Swapping side chains on a minibinder for a metallophosphoesterase

The target is a metallophosphoesterase family protein from Telmatocola sphagniphila.

Target sequence: MSRLTSTTKRPAHSWPGREGVPHNELARTKNALRLLRDQGAESLIHCGDLSSGSIVEVLSVLPCWFVFGNHDADEVPQLQRAAMEFGPVCLGWGGLIELGGKRLGIVHGHMSWDLRRLLDRKPDFLFSGHDHFPSDKMLRNGRRINQGALHRTDQYTVALVDLETDEVKFLPLSE

Starting binder: MRRRFRDREEAFRYFLRYFEEKYEEYERDYEELLRNGEDDEDLRMILKDMRELERAYEKFLRYFRQ

Here is the predicted structure of the unmutated complex.
Amino acid sequence: MSRLTSTTKRPAHSWPGREGVPHNELARTKNALRLLRDQGAESLIHCGDLSSGSIVEVLSVLPCWFVFGNHDADEVPQLQRAAMEFGPVCLGWGGLIELGGKRLGIVHGHMSWDLRRLLDRKPDFLFSGHDHFPSDKMLRNGRRINQGALHRTDQYTVALVDLETDEVKFLPLSE
Amino acid sequence: MRRRFRDREEAFRYFLRYFEEKYEEYERDYEELLRNGEDDEDLRMILKDMRELERAYEKFLRYFRQ
């Protein structure tokens, strides 16, 4: 059984005063992975805004594909280096992969032309994360799954996708 | 699928090709839209994405050349 999951995280925005290392982000990522593995996830898709190479390392516990988000621009080389070192596959700003007999488009969503081009390739699923709310929409060009982006005060969600049944579940993360 | 690289130079050339191929793809799309006389919004989207790619490319070069 193939199960697929993705998470999207935004760095904290415009909070004056608080420091650099996002300890909450690492802990939240580890909690998400525990939940997803308990649910039988076999692969990971991260739709961007990873913040650091440490997140890439944590994601390496399963086969993983990721893209850059709009808040990752200053970390692109470090994310690429972490991918080379720890194994997750960096798709840059977007890509199409085959997994479980399905064509999966993966993009953060902030580069609008890339998003349009992926949709034009008519994937079975398009995963994105730029919008702030999780959603599951059946489009003419395929099924679009948005895992959402979380602010510090909002609850994070992850999506669990069963590629054999096309079932999609959104799982909230508790703090 | 995961790719392993023998060394830093192989990794550099792999990711360099990604930027070059992506940029050429955008240029072809831009030229095609110009020839078709299509939506100015689409042209603006491509140019915006090309600028994001250029910014990332500049950071990529600094990281691998330092």
């Amino acid at each position: 059984m193939s199960r697929l999951t993705s998470t999207t995280k935004r760095p904290a925005h415009s909070w004056p005063g608080r420091e650099g290392v996002p300890h909450n982000e690492l802990a939240r990522t580890k909690n998400a992975l525990r939940l997803l593995r308990d649910q039988g996830a076999e692969s990971l898709i991260h739709c961007g805004d990873l913040s650091s190479g440490s997140i890439v390392e944590v994601l390496s516990v399963l086969p993983c594909w990721f893209v850059f988000g709009n808040h990752d621009a200053d970390e692109v080389p470090q994310l690429q280096r972490a991918a080379m070192e720890f194994g997750p596959v960096c798709l840059g700003w977007g890509g199409l992969i085959e997994l479980g007999g399905k064509r999966l488009g993966i993009v953060h969503g902030h580069m609008s032309w890339d998003l349009r081009r992926l949709l034009d390739r008519k994937p079975d699923f398009l995963f994105s994360g730029h919008d702030h709310f999780p959603s599951d929409k059946m489009l003419r060009n395929g099924r679009r799954i948005n895992q959402g982006a979380l602010h510090r005060t909002d609850q994070y969600t992850v999506a669990l996708v069963d590629l054999e049944t096309d079932e999609v579940k959104f799982l909230p993360l508790s703090e | 699928m995961r790719r392993r690289f023998r060394d830093r130079e192989e990794a550099f050339r792999y990711f360099l090709r990604y930027f070059e191929e992506k940029y050429e793809e955008y240029e072809r799309d831009y030229e095609e839209l110009l020839r078709n006389g299509e939506d100015d919004e689409d042209l603006r989207m491509i140019l915006k994405d090309m600028r994001e790619l250029e910014r990332a490319y500049e950071k990529f070069l600094r990281y691998f050349r330092q």

Every structure and every change in binding described here is a computed prediction, not a measurement.

The first design makes the swap M45Y in the binder's second helix, where methionine rests against the target's S112, W113 and R116. How does it compare with the starting binder, our initial reference?

Prediction: It probably underperforms the reference. Tyrosine keeps S112 and R116 but loses W113, and the binder's E25 loses its salt bridge to the target's R117. A rigid ring may fit here less easily than a flexible chain. M45 stays.

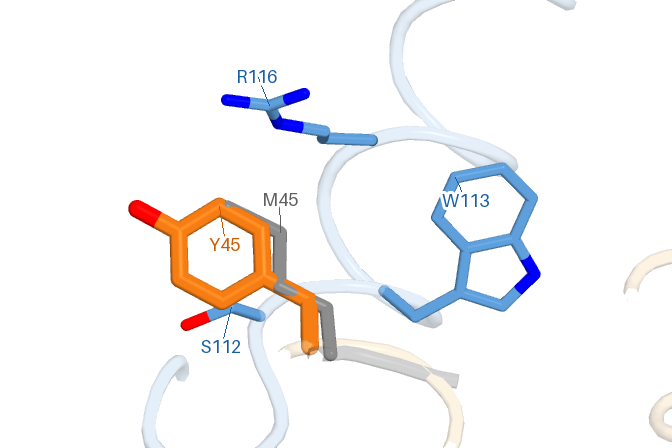
M45Y, with the old side chain in gray, the new one in orange and the target's S112, W113 and R116 in blue. Each close-up shows one of several predicted models, with close polar atoms joined by dashes; a bond that most other predictions lack is treated as absent in the text.

In the binder's first helix, D29 hydrogen bonds to the target's W113 and forms a salt bridge with R117. Is D29N an improvement or a regression?

Prediction: A regression. Asparagine still touches W113 but makes neither bond. The two side chains are nearly the same size, which suggests that the negative charge matters. D29 is kept.

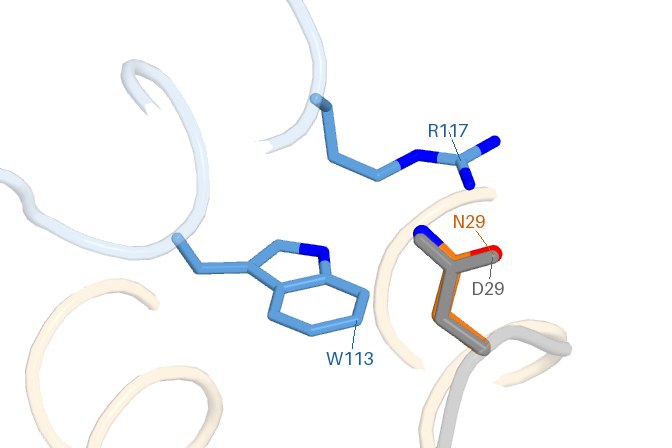
D29N beside the target's W113 and R117.

The binder's N36, also in the first helix, has no lasting contact with the target. Could N36S boost affinity?

Prediction: No, binding likely stays level. Serine does not engage the target either, so there is presumably little to gain or lose. The reference is unchanged.

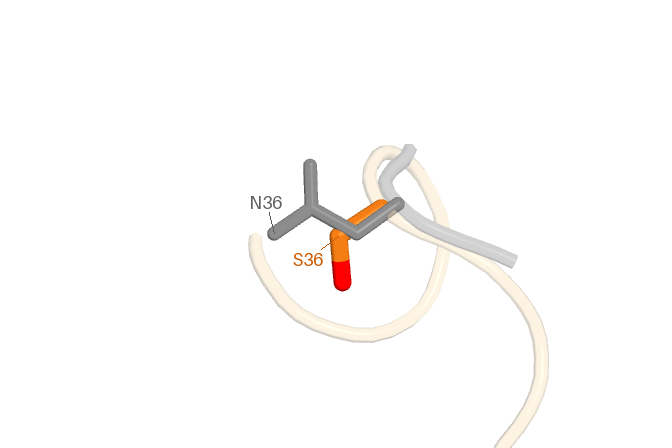
N36S, with no target residue near enough to show.

The next design pairs F15L in the first helix with E52F in the second. The binder's F15 lies against the target's Q80, and E52 against its M111. Is this a stronger or weaker binder than the reference?

Prediction: Much stronger. L15 keeps Q80 and adds the target's P77, while F52 reaches its N70, W93, H110 and M111. Elsewhere, the binder's F5 and Y14 gain contact with Q80, and its Y26 loses a hydrogen bond to the target's D114.

An aromatic ring plausibly suits the largely nonpolar W93 and M111 better than a charged glutamate does, but neither swap is tested alone, so the credit belongs to the pair. Both go into the new reference.

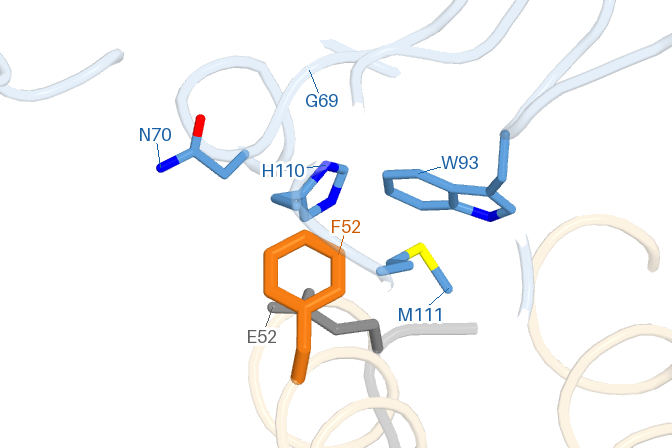
E52F among the target's G69, N70, W93, H110 and M111.

In this reference, Y26 in the binder's first helix leans on the target's M111 and W113. How does Y26M affect the binder?

Prediction: It probably outperforms the reference. Methionine touches the target's D114 instead. The binder's R2 also gains a salt bridge to the target's E85, and its Y18 meets the target's C90. A slimmer, flexible chain may let the helix settle better, though the contacts give no clear cause. M26 joins L15 and F52 in the reference.

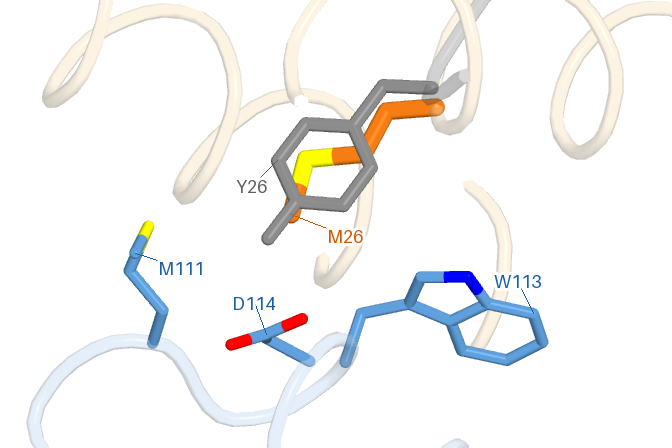
Y26M with the target's M111, W113 and D114.

The binder's Y14, in the first helix, touches the target's Q80, while I46, in the second, touches its W113. Is Y14F with I46V an improvement or a regression?

Prediction: Neither; it performs on par. Both new residues keep those partners, although the salt bridge from the binder's R2 disappears. The lost hydroxyl and the slight trim at position 46 seem to cost little. Neither swap is adopted.

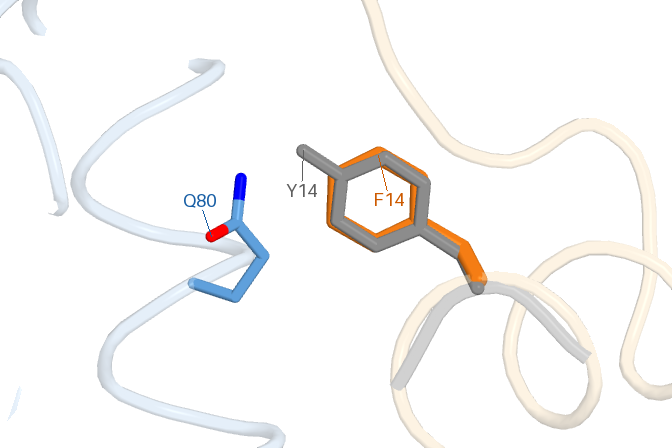
Y14F next to the target's Q80.

F19, in the binder's first helix, sits against the target's V76 and W93. Could F19Y boost binding?

Prediction: No, it likely reduces binding sharply. Tyrosine keeps W93 but loses V76, and the binder's R2 and Y14 lose their contacts with the target's E85 and Q80. The only addition is a hydroxyl, which is probably hard to accommodate on this nonpolar patch. F19 stays.

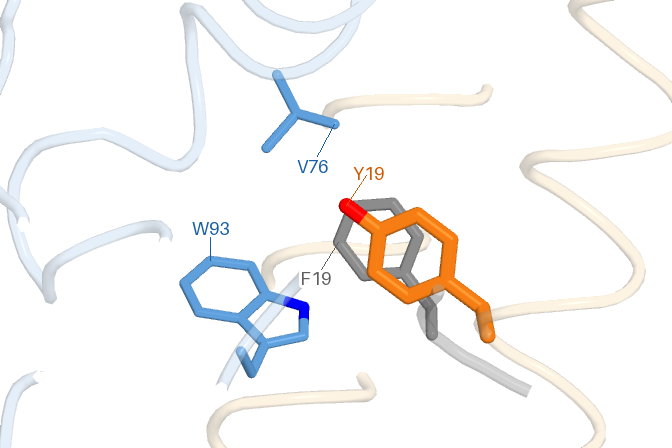
F19Y with the target's V76 and W93.

In the binder's second helix, M45 now contacts the target's S112 and W113, and L53 contacts its W93 and M111. Does M45D with L53I make a stronger or weaker binder?

Prediction: Weaker. I53 keeps the same neighbors, while D45 gives up W113 and forms a salt bridge with the target's R116. The binder's R2 also loses its salt bridge. Poorer coverage of W113 may be responsible, but this design cannot separate the two swaps. Both are dropped.

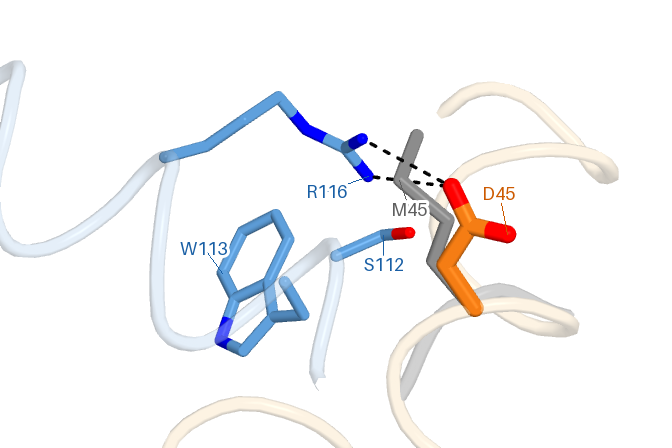
M45D, from the design that includes L53I, with the target's S112, W113 and R116.

How does M45D fare alone, replacing the binder's methionine that lies against the target's S112 and W113?

Prediction: It probably underperforms the reference by a wide margin. Aspartate again pairs with the target's R116 and loses W113, and the binder's R2 again loses its salt bridge. The new charge pair apparently does not repay the lost packing, perhaps because charged groups must shed water to meet. The reference keeps M45.

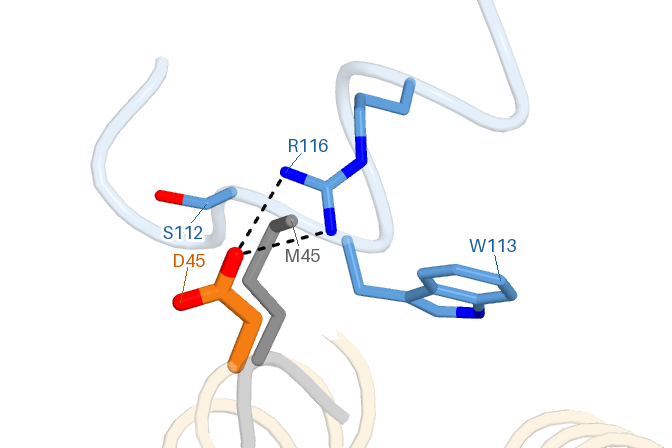
M45D alone, near the target's S112, W113 and R116.

K22, in the binder's first helix, lies along the target's W93 and forms a salt bridge with its D114. Is K22F an improvement or a regression?

Prediction: A regression. Phenylalanine still touches both and also reaches the target's M111, W113 and R117, but the salt bridge is gone, as is the one from the binder's R2. Broader contact probably cannot make up for taking away D114's positive partner. K22 stays.

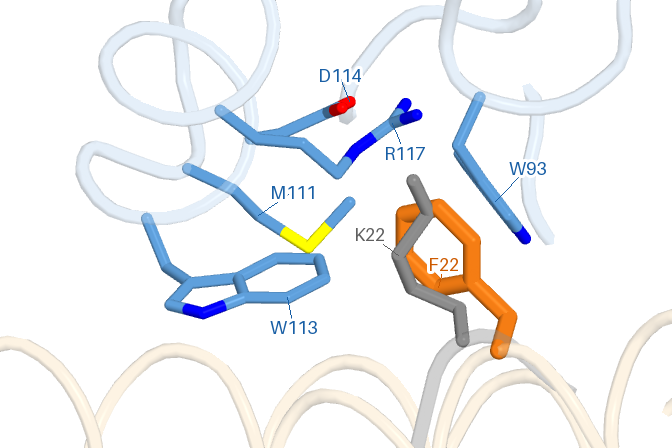
K22F among the target's W93, M111, W113, D114 and R117.

Another design combines M45D, at the site by the target's S112 and W113, with F60V. The binder's F60, farther along the second helix, only grazes the target's P77. Could the pair boost affinity?

Prediction: No, binding likely holds steady. D45 behaves as before, while V60 settles against the target's V76 and P77. Since M45D alone does much worse, F60V appears to compensate, perhaps because a smaller side chain allows a closer fit. F60V is not tested by itself, and neither swap is carried forward.

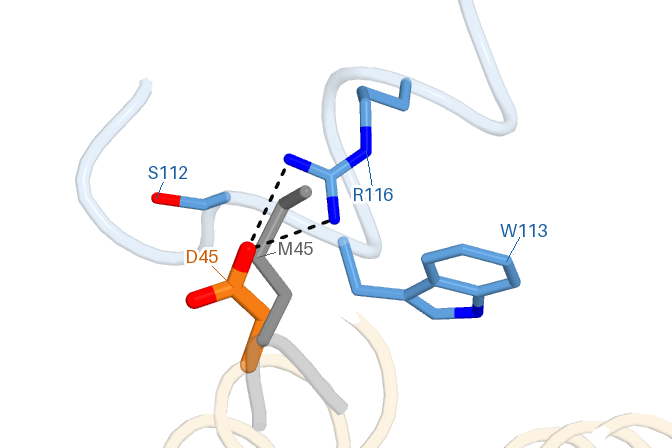
M45D, from the design that includes F60V, with the target's S112, W113 and R116.

The binder's L53 rests on the target's W93 and M111. Does L53I by itself make a stronger or weaker binder?

Prediction: Neither, about on par with the reference. Isoleucine touches both residues, though the binder's Y18 and M26 slip away from the target's C90 and D114. Either hydrophobic shape seems to serve, and L53 remains.

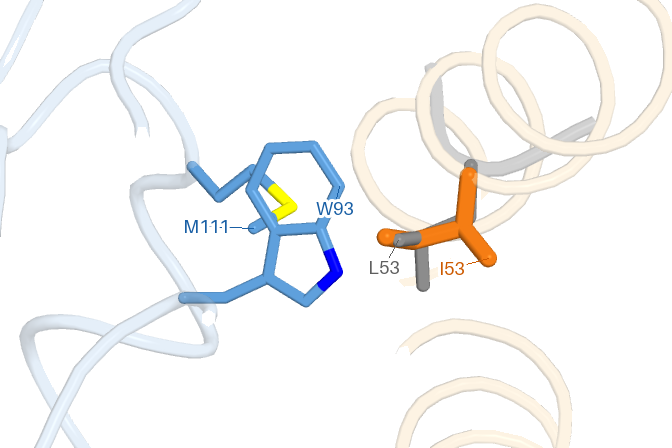
L53I against the target's W93 and M111.

The binder's I46 lies against the target's W113. What effect does I46V have alone?

Prediction: It probably matches the reference. Valine still reaches W113, so the shorter branched chain appears to be enough. With nothing gained, I46 is retained.

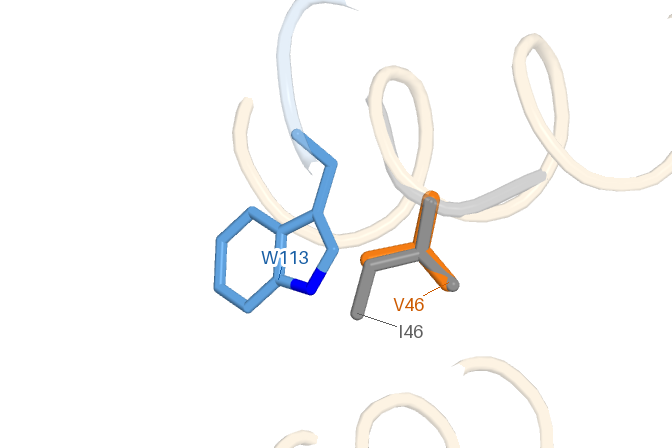
I46V beside the target's W113.

In the binder's opening loop, R3 makes a backbone hydrogen bond with the target's M84. Y18, in the first helix, nestles against the target's F68, Q80, C90 and G92, with hydrogen bonds to Q80 and W93. Is R3F with Y18S an improvement or a regression?

Prediction: A regression. F3 trades its hydrogen bond for contact with the target's V89 and L91, while S18 makes no lasting contact. Serine is probably too short to fill the tyrosine's place, though either swap could contribute to the loss. Neither is kept.

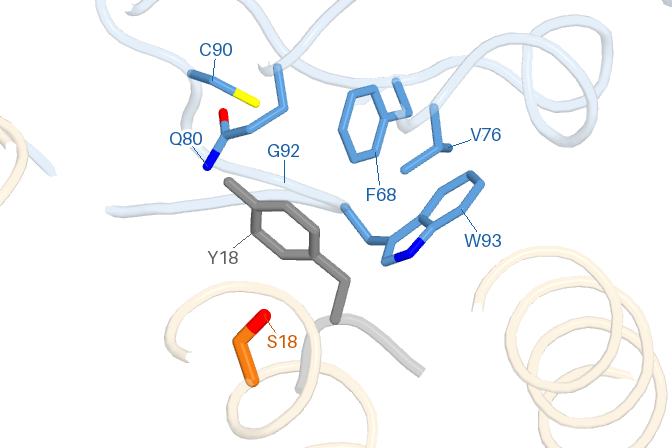
Y18S with the target's F68, V76, Q80, C90, G92 and W93.

The binder's Y14 and I46 still touch the target's Q80 and W113, respectively. Could Y14L with I46V boost binding?

Prediction: No, it likely reduces binding. Both contacts survive, and the binder's R2 loses its salt bridge, just as with Y14F and I46V. Because I46V is neutral alone and with Y14F, leucine is the likely cause. Position 14 may prefer an aromatic ring, though the contacts do not show why. The reference stands.

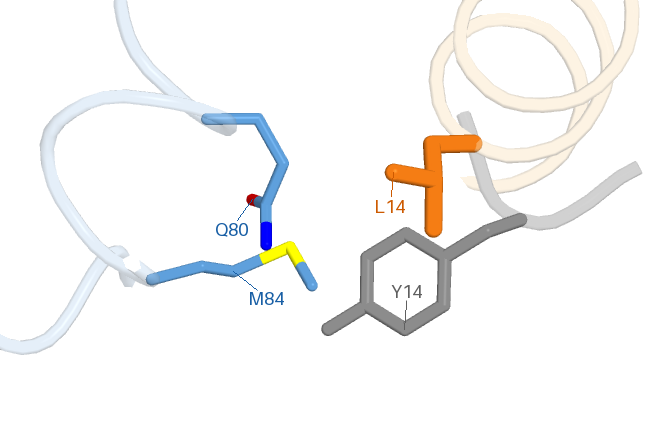
Y14L near the target's Q80 and M84.

The best design overall carries F15L, Y26M and E52F. It is predicted to bind far better than the starting binder, with a confidently modeled interface.

Final binder: MRRRFRDREEAFRYLLRYFEEKYEEMERDYEELLRNGEDDEDLRMILKDMRFLERAYEKFLRYFRQ

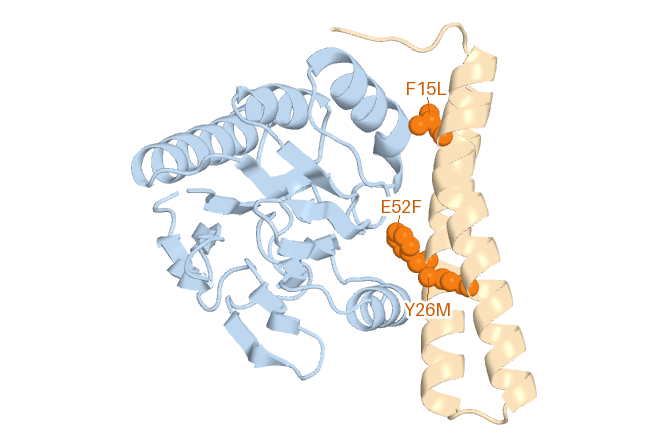
The final complex, with the target in pale blue, the binder in pale orange and the side chains changed by F15L, Y26M and E52F as orange spheres.

For this target, the predictions favor nonpolar side chains over the surface formed by its V76, P77, W93 and M111. On the binder, that means L15 and F52 together, phenylalanine at 19, and leucine or isoleucine at 53. Near the target's Q80, they favor an aromatic ring at binder position 14 and probably tyrosine at 18.

Around the target's W113, they favor hydrophobic cover edged with complementary charges. The binder's M45 and an isoleucine or valine at 46 cover the ring, and methionine does better than tyrosine at 26. The binder's K22 and D29 pair with the target's D114 and R117. The binder's D49, never varied here, hydrogen bonds to the target's backbone from S112 to D114.

The predictions argue against adding a hydroxyl at binder position 19, removing the charge at 22 or 29, or placing tyrosine or aspartate at 45. An extra salt bridge or a wider footprint may not help if it displaces an interaction that already suits the site.